The target is a DUF4180 domain-containing protein from Paenibacillus.

Target sequence: MKIESIQKEQQGYILCRPDDHPLRTEQDVLDLISVCFEHNSYKLLLHEGTLSDEFYNLRTGLAGTALQKLINYHIKAAAVIRTEETTQGRFKELLTELNKGEDFRVFVSETEALAWLLG

Starting nanobody, numbered sequentially along the chain: EVQLVESGGGLVQPGGSLTLSCAASGSTSSLDIMAWYRQAPGKKRELVAGIESGGGALYMDSVKGRFTISRDNAKNSVYLQMNSLRAEDTAVYYCAAGEFFGPELFDYWGQGTLVTVSS

Here is the predicted structure of the unmutated complex.
Amino acid sequence: MKIESIQKEQQGYILCRPDDHPLRTEQDVLDLISVCFEHNSYKLLLHEGTLSDEFYNLRTGLAGTALQKLINYHIKAAAVIRTEETTQGRFKELLTELNKGEDFRVFVSETEALAWLLG
Amino acid sequence: EVQLVESGGGLVQPGGSLTLSCAASGSTSSLDIMAWYRQAPGKKRELVAGIESGGGALYMDSVKGRFTISRDNAKNSVYLQMNSLRAEDTAVYYCAAGEFFGPELFDYWGQGTLVTVSS
Repeated sequence: MKIESIQKEQQGYILCRPDDHPLRTEQDVLDLISVCFEHNSYKLLLHEGTLSDEFYNLRTGLAGTALQKLINYHIKAAAVIRTEETTQGRFKELLTELNKGEDFRVFVSETEALAWLLG
Repeated sequence: EVQLVESGGGLVQPGGSLTLSCAASGSTSSLDIMAWYRQAPGKKRELVAGIESGGGALYMDSVKGRFTISRDNAKNSVYLQMNSLRAEDTAVYYCAAGEFFGPELFDYWGQGTLVTVSS
């Protein structure tokens, strides 16, 4: 993942863009969390394409593990996903439950994701 | 109630090594996360490294590759192996523990152990 620390109007966040290394493992989540702590910036925007197929596969447990770590480390995160990812199966129900919380939400629009993350 | 006791601090030359230990006693069942912080004179206390009960670890960039955090859950102990020590590593080192990660969120703190890196 490509990582940038962004400062906008007295608010900071960490921007993750896709590259050769999507977020695939529990350690990848910890590595990302360490970047947040290094920059003293505890808001995280995951751009479209940064999440791996493993994240969307509920049998791996990665999405649940990532949420629990964000809560434990007190990090607020927003993810931008493709519209087709929102339409199917048990992952859609997981997204609905995530979006009720204040720690991790999922959007199809970067503008809405950033507005929630920074608002 | 949990008590954390650090040991292993001392005077060491630049390039040298030390191992810090932190032993937890009391009601230790809720110690999901343990961490090392440090505070140099006149500076804010800063995170050094953290470790989860499952062994996942994170490190600040200033110590990556030189320090290793480890944990013995049977002994309720966390360790910090510090190699290639530099003058800027001089500080009082504090052990912290709790359910949630963060300087305002850790429930328990040790009294600190002084590390001095000096020729």

All structures and outcomes here are computed rather than measured, with each effect judged by comparing predicted interfaces.

The first round makes F101→L in the binder's CDR3. F101 rests against target F37 and Y73, and its backbone forms a hydrogen bond with that of target N72. Per the model, binding relative to the starting design moves downward. The variant cannot be placed reliably, so its contacts are unknown. Leucine keeps the hydrophobic character, but its branched shape may fit here less well than a flat ring. The starting sequence remains the working design.

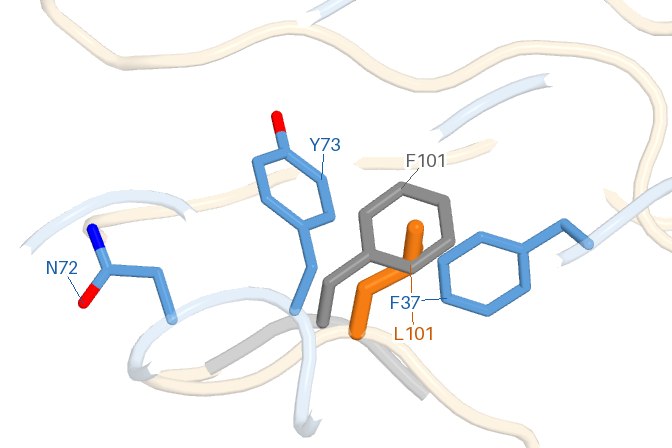
F101→L beside target F37, N72 and Y73, with the old side chain in gray, the new one in orange and the target's residues in blue. Each close-up shows one of several predicted models, with close polar atoms joined by dashes; the description keeps to bonds found in a majority of the models.

Round 2 turns to CDR2 with E52→L. Binder E52 forms a salt bridge with target K69, hydrogen-bonds to Y73 and touches both L30 and Y73, although it also lies near the like-charged target E26. The prediction: a far worse binder. No dependable pose emerges. Leucine removes a possible repulsion, but it can form neither the salt bridge nor the hydrogen bond, and those probably matter more.

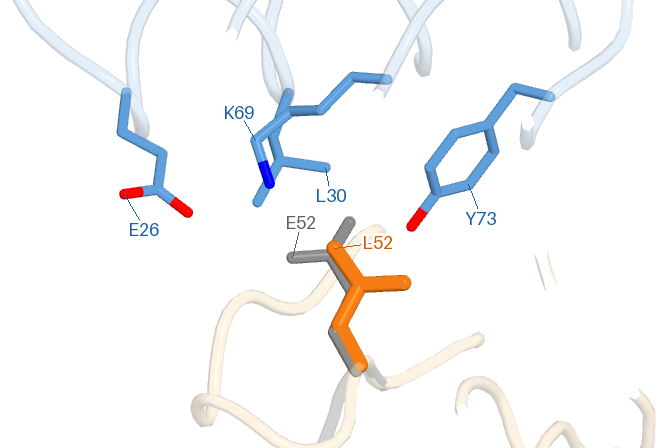
E52→L, overlaid on the earlier pose, with target E26, L30, K69 and Y73.

Round 3 tries F101→W, enlarging the binder ring that lies against target F37 and Y73. With this substitution, predicted affinity falls sharply. The model finds no convincing placement for the variant. Tryptophan offers more surface to bury, but that is useful only where there is room, and this position may already be crowded.

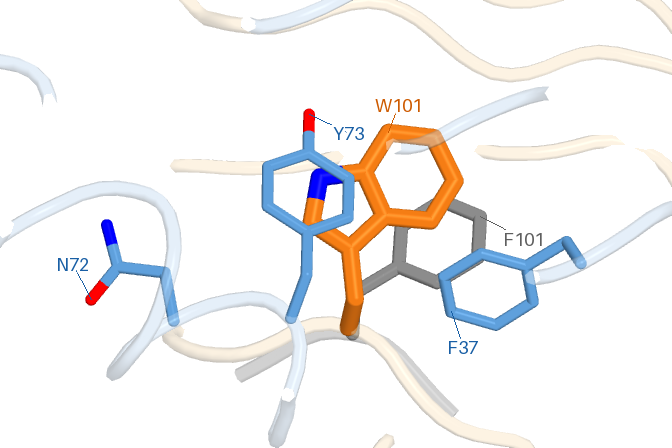
F101→W, overlaid on the earlier pose, with target F37, N72 and Y73.

Round 4 makes F100→Y at the neighboring CDR3 position, where phenylalanine leans on target N72. Modelled binding moves downward relative to the working design, and the pose becomes uncertain. Tyrosine adds only a hydroxyl group, which might be awkward to accommodate, but there are no reliable contacts to confirm this.

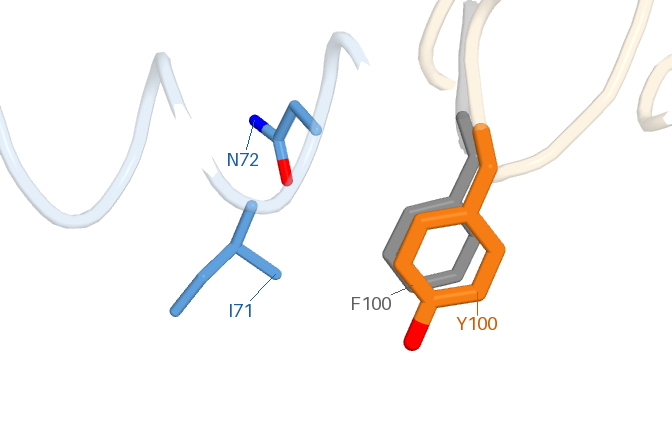
F100→Y beside target I71 and N72.

In round 5 the substitution is L58→N, at a CDR2 residue that sits against target S34 and Y73. The computed result is a worse binder, with no well-defined position on the target. Asparagine is close to leucine in size but polar. Burying an amide costs its hydrogen bonds to water, so the likely reading is that this spot prefers a nonpolar side chain.

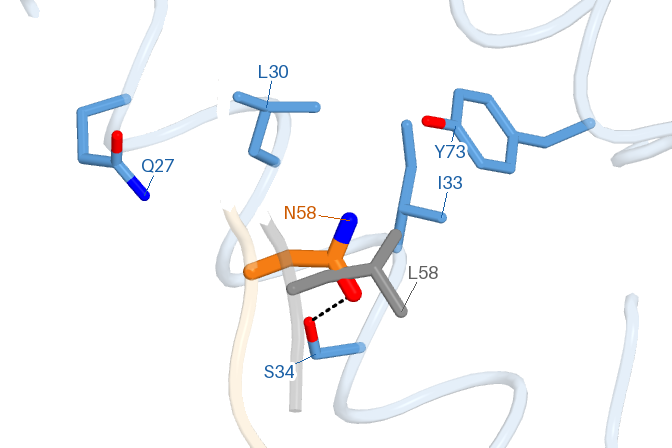
L58→N among target Q27, L30, I33, S34 and Y73.

Round 6 tests E52→Y, replacing the binder glutamate that pairs with target K69 and hydrogen-bonds to Y73. The expected affinity for the target falls steeply, and the model settles on no trustworthy pose. Tyrosine can still form hydrogen bonds, but a neutral hydroxyl on a bulky ring appears to be a poor stand-in for a carboxylate.

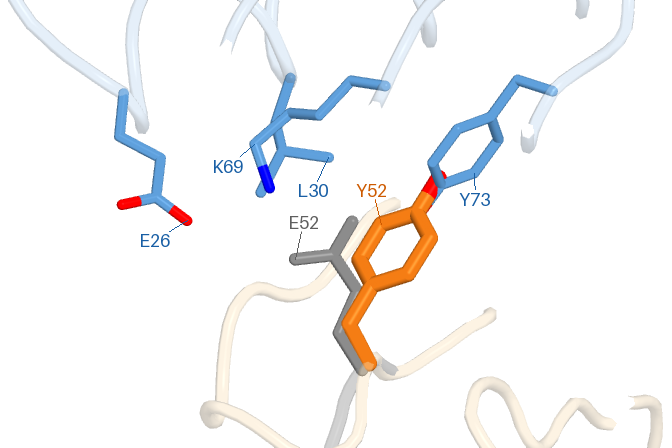
E52→Y, superimposed on the earlier pose, with target E26, L30, K69 and Y73.

Round 7 makes E52→W at the same position, where glutamate contacts target L30, K69 and Y73. Per the model, binding moves far downward, again without a reliable pose. An aromatic ring can in principle stack on a tyrosine or attract a lysine's charge, but nothing of that kind seems to repay the loss of the salt bridge.

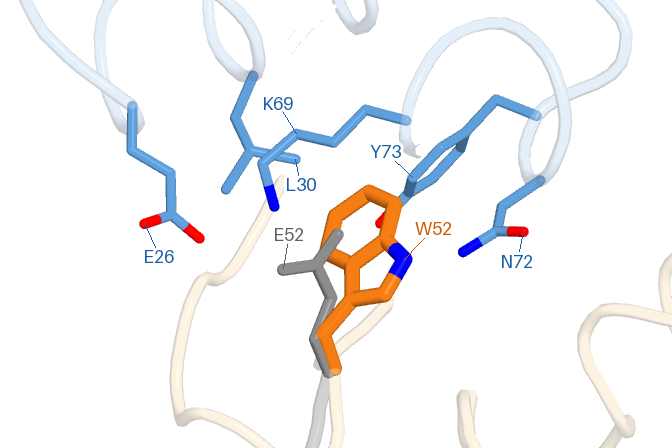
E52→W, superimposed on the earlier pose, with target E26, L30, K69, N72 and Y73.

Round 8 introduces F100→V, exchanging the CDR3 ring that rests on target N72 for a small branched side chain. The prediction: essentially no change in binding. V100 only grazes N72, which suggests that the ring's contact contributes little overall. The earlier loss with tyrosine then more plausibly reflects a cost of the hydroxyl. The working design keeps F100.

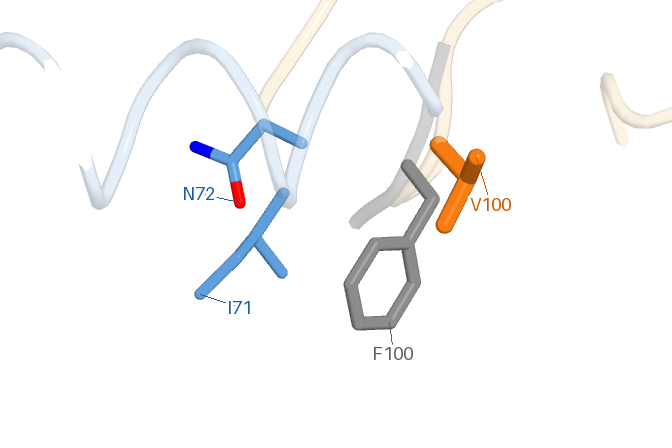
F100→V beside target I71 and N72.

Round 9 moves to CDR1 with I33→V, shortening by one carbon a binder side chain that touches target Y73. With this substitution, predicted affinity rises. V33 has no persistent contact with the target, and binder E52 loses its contact with target L30, so the contacts do not explain the gain. Possibly the smaller residue eases crowding near Y73. I33→V is carried into the working design.

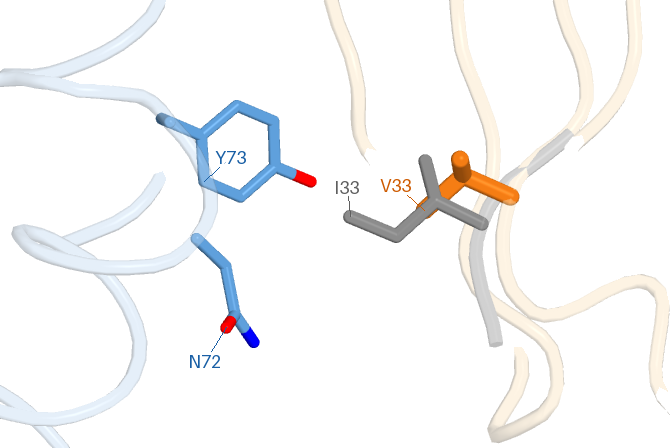
Binder I33→V beside target N72 and Y73.

Round 10 makes F101→G, removing the CDR3 side chain that lies against target F37 and Y73. Per the model, binding moves far upward relative to the working design. G101 makes no lasting target contact itself, but the pose shifts. Binder V33 now rests against target N72 and Y73. Binder E52 trades its hydrogen bond to Y73 for one to N72 and is no longer close to the negative charge of target E26.

A plausible inference is that removing the side chain, together with glycine's backbone freedom, lets the rest of the binder seat more favorably. Neither leucine nor tryptophan would offer that relief, although both were tested before V33 was present. A residue can make respectable contacts and still stand in the way of a better arrangement. The working design now carries I33→V + F101→G.

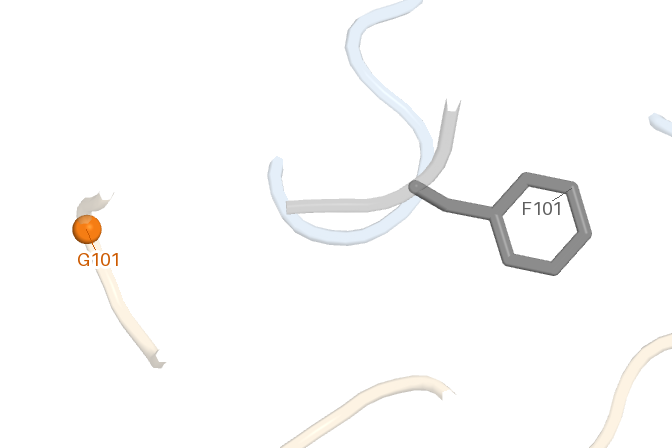
F101→G, with the earlier binder overlaid on the new pose and no target residue near enough to draw.

Round 11 tries E104→W in CDR3, where glutamate only brushes H74, a loop residue of the target. The modelled outcome is a worse binder. W104 makes the same marginal contact with H74. The substitution thus gives up a charge and adds a large hydrophobic group that finds little to cover on the target, and either could account for the decline.

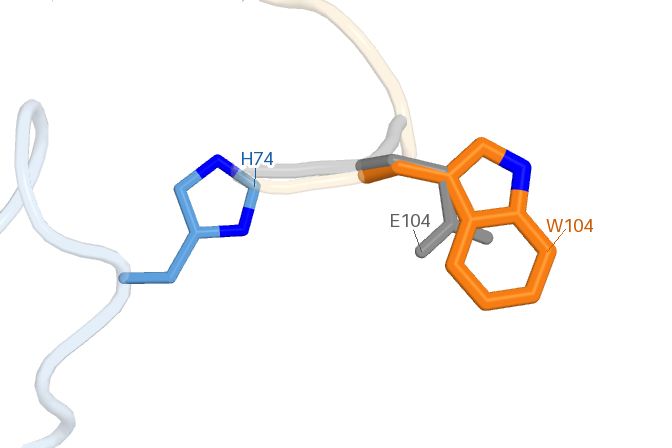
E104→W near target H74.

Round 12 makes L58→D. In the working design, binder L58 nestles among target L30, I33, S34 and Y73. With aspartate there, predicted affinity falls sharply, and no credible pose is found. This helical patch is largely nonpolar, and stripping water from a carboxylate to bury it there is probably costly. The nearby target D31 may add repulsion.

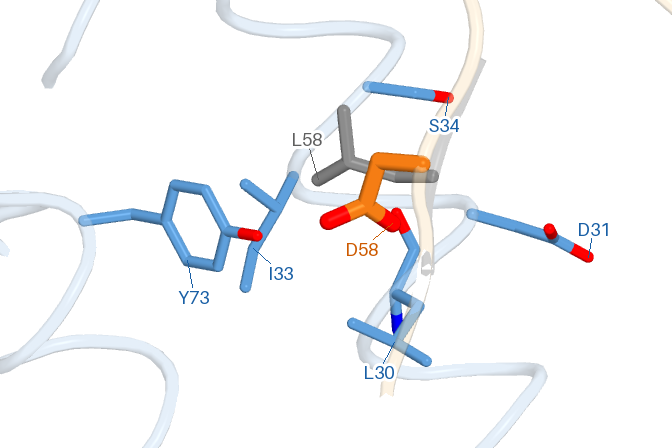
L58→D, overlaid on the earlier pose, with target L30, D31, I33, S34 and Y73.

Round 13 tests E104→N, putting a shorter, neutral residue where the binder's glutamate skims target H74. Computed binding moves downward. The pose shifts, leaving N104 in faint contact with target N40 and Y42. Binder V33 gains a contact with target F37, binder Y37 hydrogen-bonds to that residue's backbone, and binder L47 reaches target E38. However, V33 leaves target N72, and binder E52 loses both its salt bridge to K69 and its hydrogen bond to N72. The new contacts apparently fail to compensate.

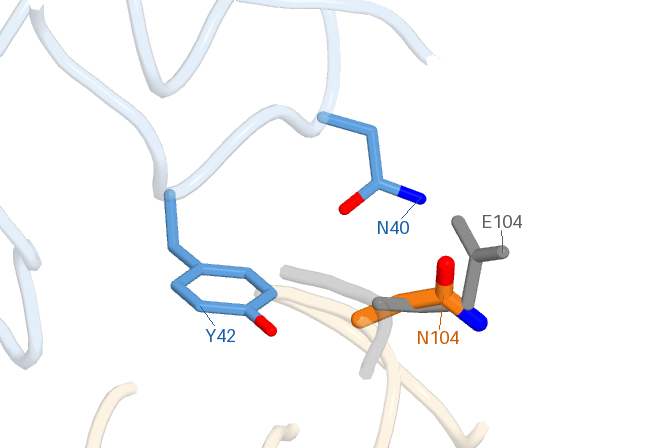
E104→N near target N40 and Y42, with the earlier binder overlaid on the new pose.

In round 14 the substitution is E52→I. Binder E52 now lies against target K69 and Y73, forming a salt bridge with K69 and a hydrogen bond with N72. The prediction: a far worse binder, which the model cannot place with assurance. Like leucine before the pose shifted, isoleucine supplies neither polar interaction, suggesting that the glutamate matters in both arrangements.

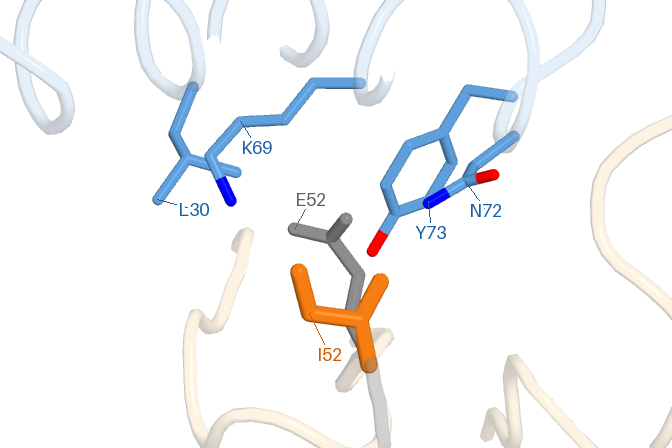
E52→I, superimposed on the earlier pose, with target L30, K69, N72 and Y73.

Round 15 tries L58→E at the binder leucine that covers target L30, I33, S34 and Y73. Expected affinity falls steeply, and the binding geometry is left uncertain. Glutamate reaches farther than aspartate, but the extra length brings no rescue. All three polar replacements fare worse than leucine, which points to hydrophobic packing as this position's role.

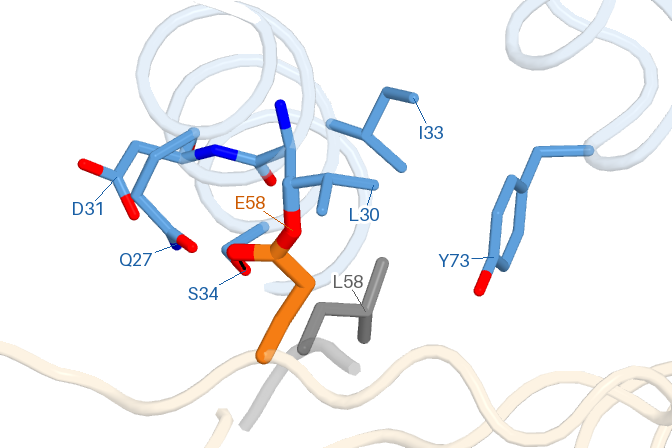
L58→E among target Q27, L30, D31, I33, S34 and Y73.

Round 16 makes E52→S, placing a small polar residue where the binder's glutamate engages target K69, N72 and Y73. Per the model, binding moves far downward. The binder adopts a different pose, in which S52 only glances against target F37. Serine is unlikely to cause crowding, so bulk alone cannot readily explain the losses at this position. What every replacement lacks is a negative charge that reaches K69.

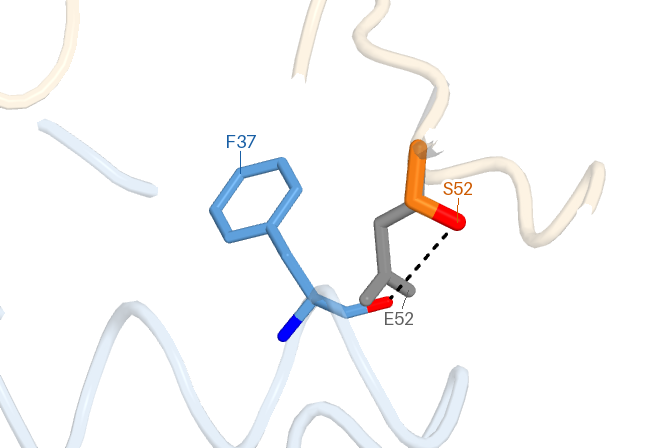
E52→S near target F37, with the earlier binder superimposed on the new pose.

Round 17 introduces E104→P at the CDR3 residue that lightly touches target H74. The computed result is a worse binder. P104 remains at the fringe of H74, while binder F100 gains a contact with target I71 and binder L105 loses one with target Y73. Proline restricts the backbone and may reshape the loop. Since tryptophan and asparagine also lose ground, the glutamate's charge may help indirectly, although its own contacts do not show how.

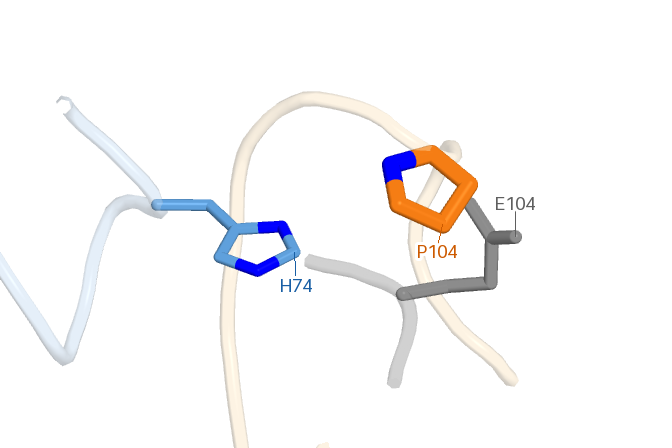
E104→P near target H74, with the earlier binder superimposed on the new pose.

Round 18 tests V33→Y in CDR1, where valine sits against target N72 and Y73. With this substitution, predicted affinity falls. Y33 keeps only the contact with Y73. Binder E52 switches its hydrogen bond from N72 back to Y73 and again approaches target E26. Binder F100 gains a contact with N72, while binder D61 loses both its packing against target E38 and its closeness to that charge. The ring seems to undo part of the rearrangement that followed F101→G, consistent with valine also outperforming the larger isoleucine.

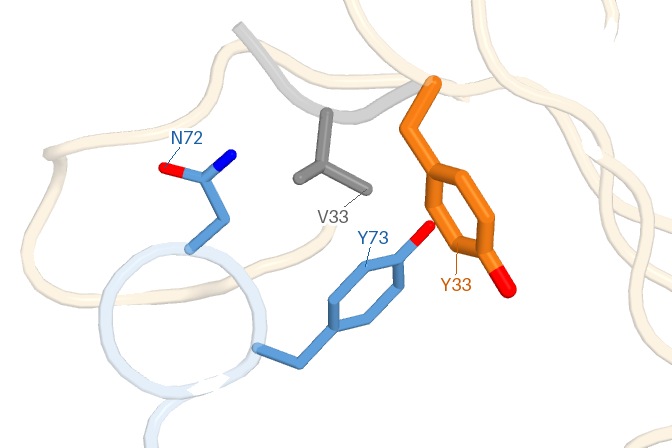
V33→Y beside target N72 and Y73.

The best design overall is the working design from round 10, I33→V + F101→G. It is predicted to bind far better than the start, with moderate confidence in the modelled interface.

Final sequence: EVQLVESGGGLVQPGGSLTLSCAASGSTSSLDVMAWYRQAPGKKRELVAGIESGGGALYMDSVKGRFTISRDNAKNSVYLQMNSLRAEDTAVYYCAAGEFGGPELFDYWGQGTLVTVSS

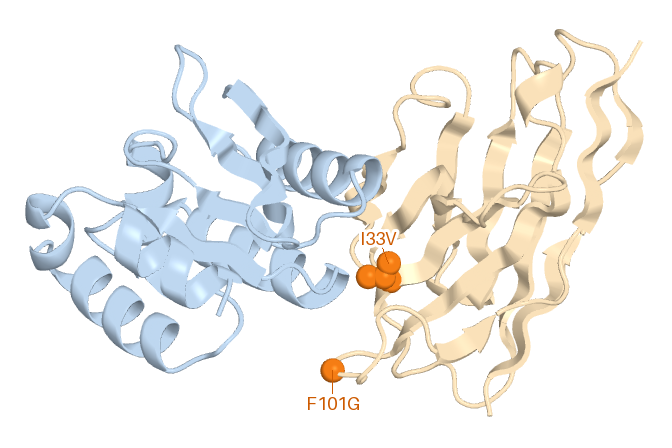
The whole final complex, with the target in pale blue, the binder in pale orange and the substitutions I33→V + F101→G marked by orange spheres.

Against this target, the predictions favor a binder that covers the helical surface around F37 and Y73 with nonpolar side chains and offers a negative charge to K69. The strongest evidence concerns two CDR2 positions. Binder position 52 calls for glutamate, which pairs with target K69 and hydrogen-bonds to N72. Binder position 58 suits a hydrophobic residue such as leucine, set against target L30, I33, S34 and Y73.

Around these, binder L47 meets target F37, M60 meets S34, F37 and E38, and L105 meets F37, Y73 and H74. Binder D32 hydrogen-bonds to target N72, binder D61 makes a backbone hydrogen bond to target E38, and binder K64 forms a salt bridge with target D31. None of these binder positions is varied, so their importance is inferred from the modelled structure alone.

Elsewhere the predictions favor small residues, with valine at binder position 33 and glycine at 101. Position 100 accepts phenylalanine or valine about equally, and 104 does best with its glutamate despite scant contact. They argue against removing the charge at 52, placing polar or acidic groups at 58, using tyrosine at 100 and adding bulk at 33 or 101.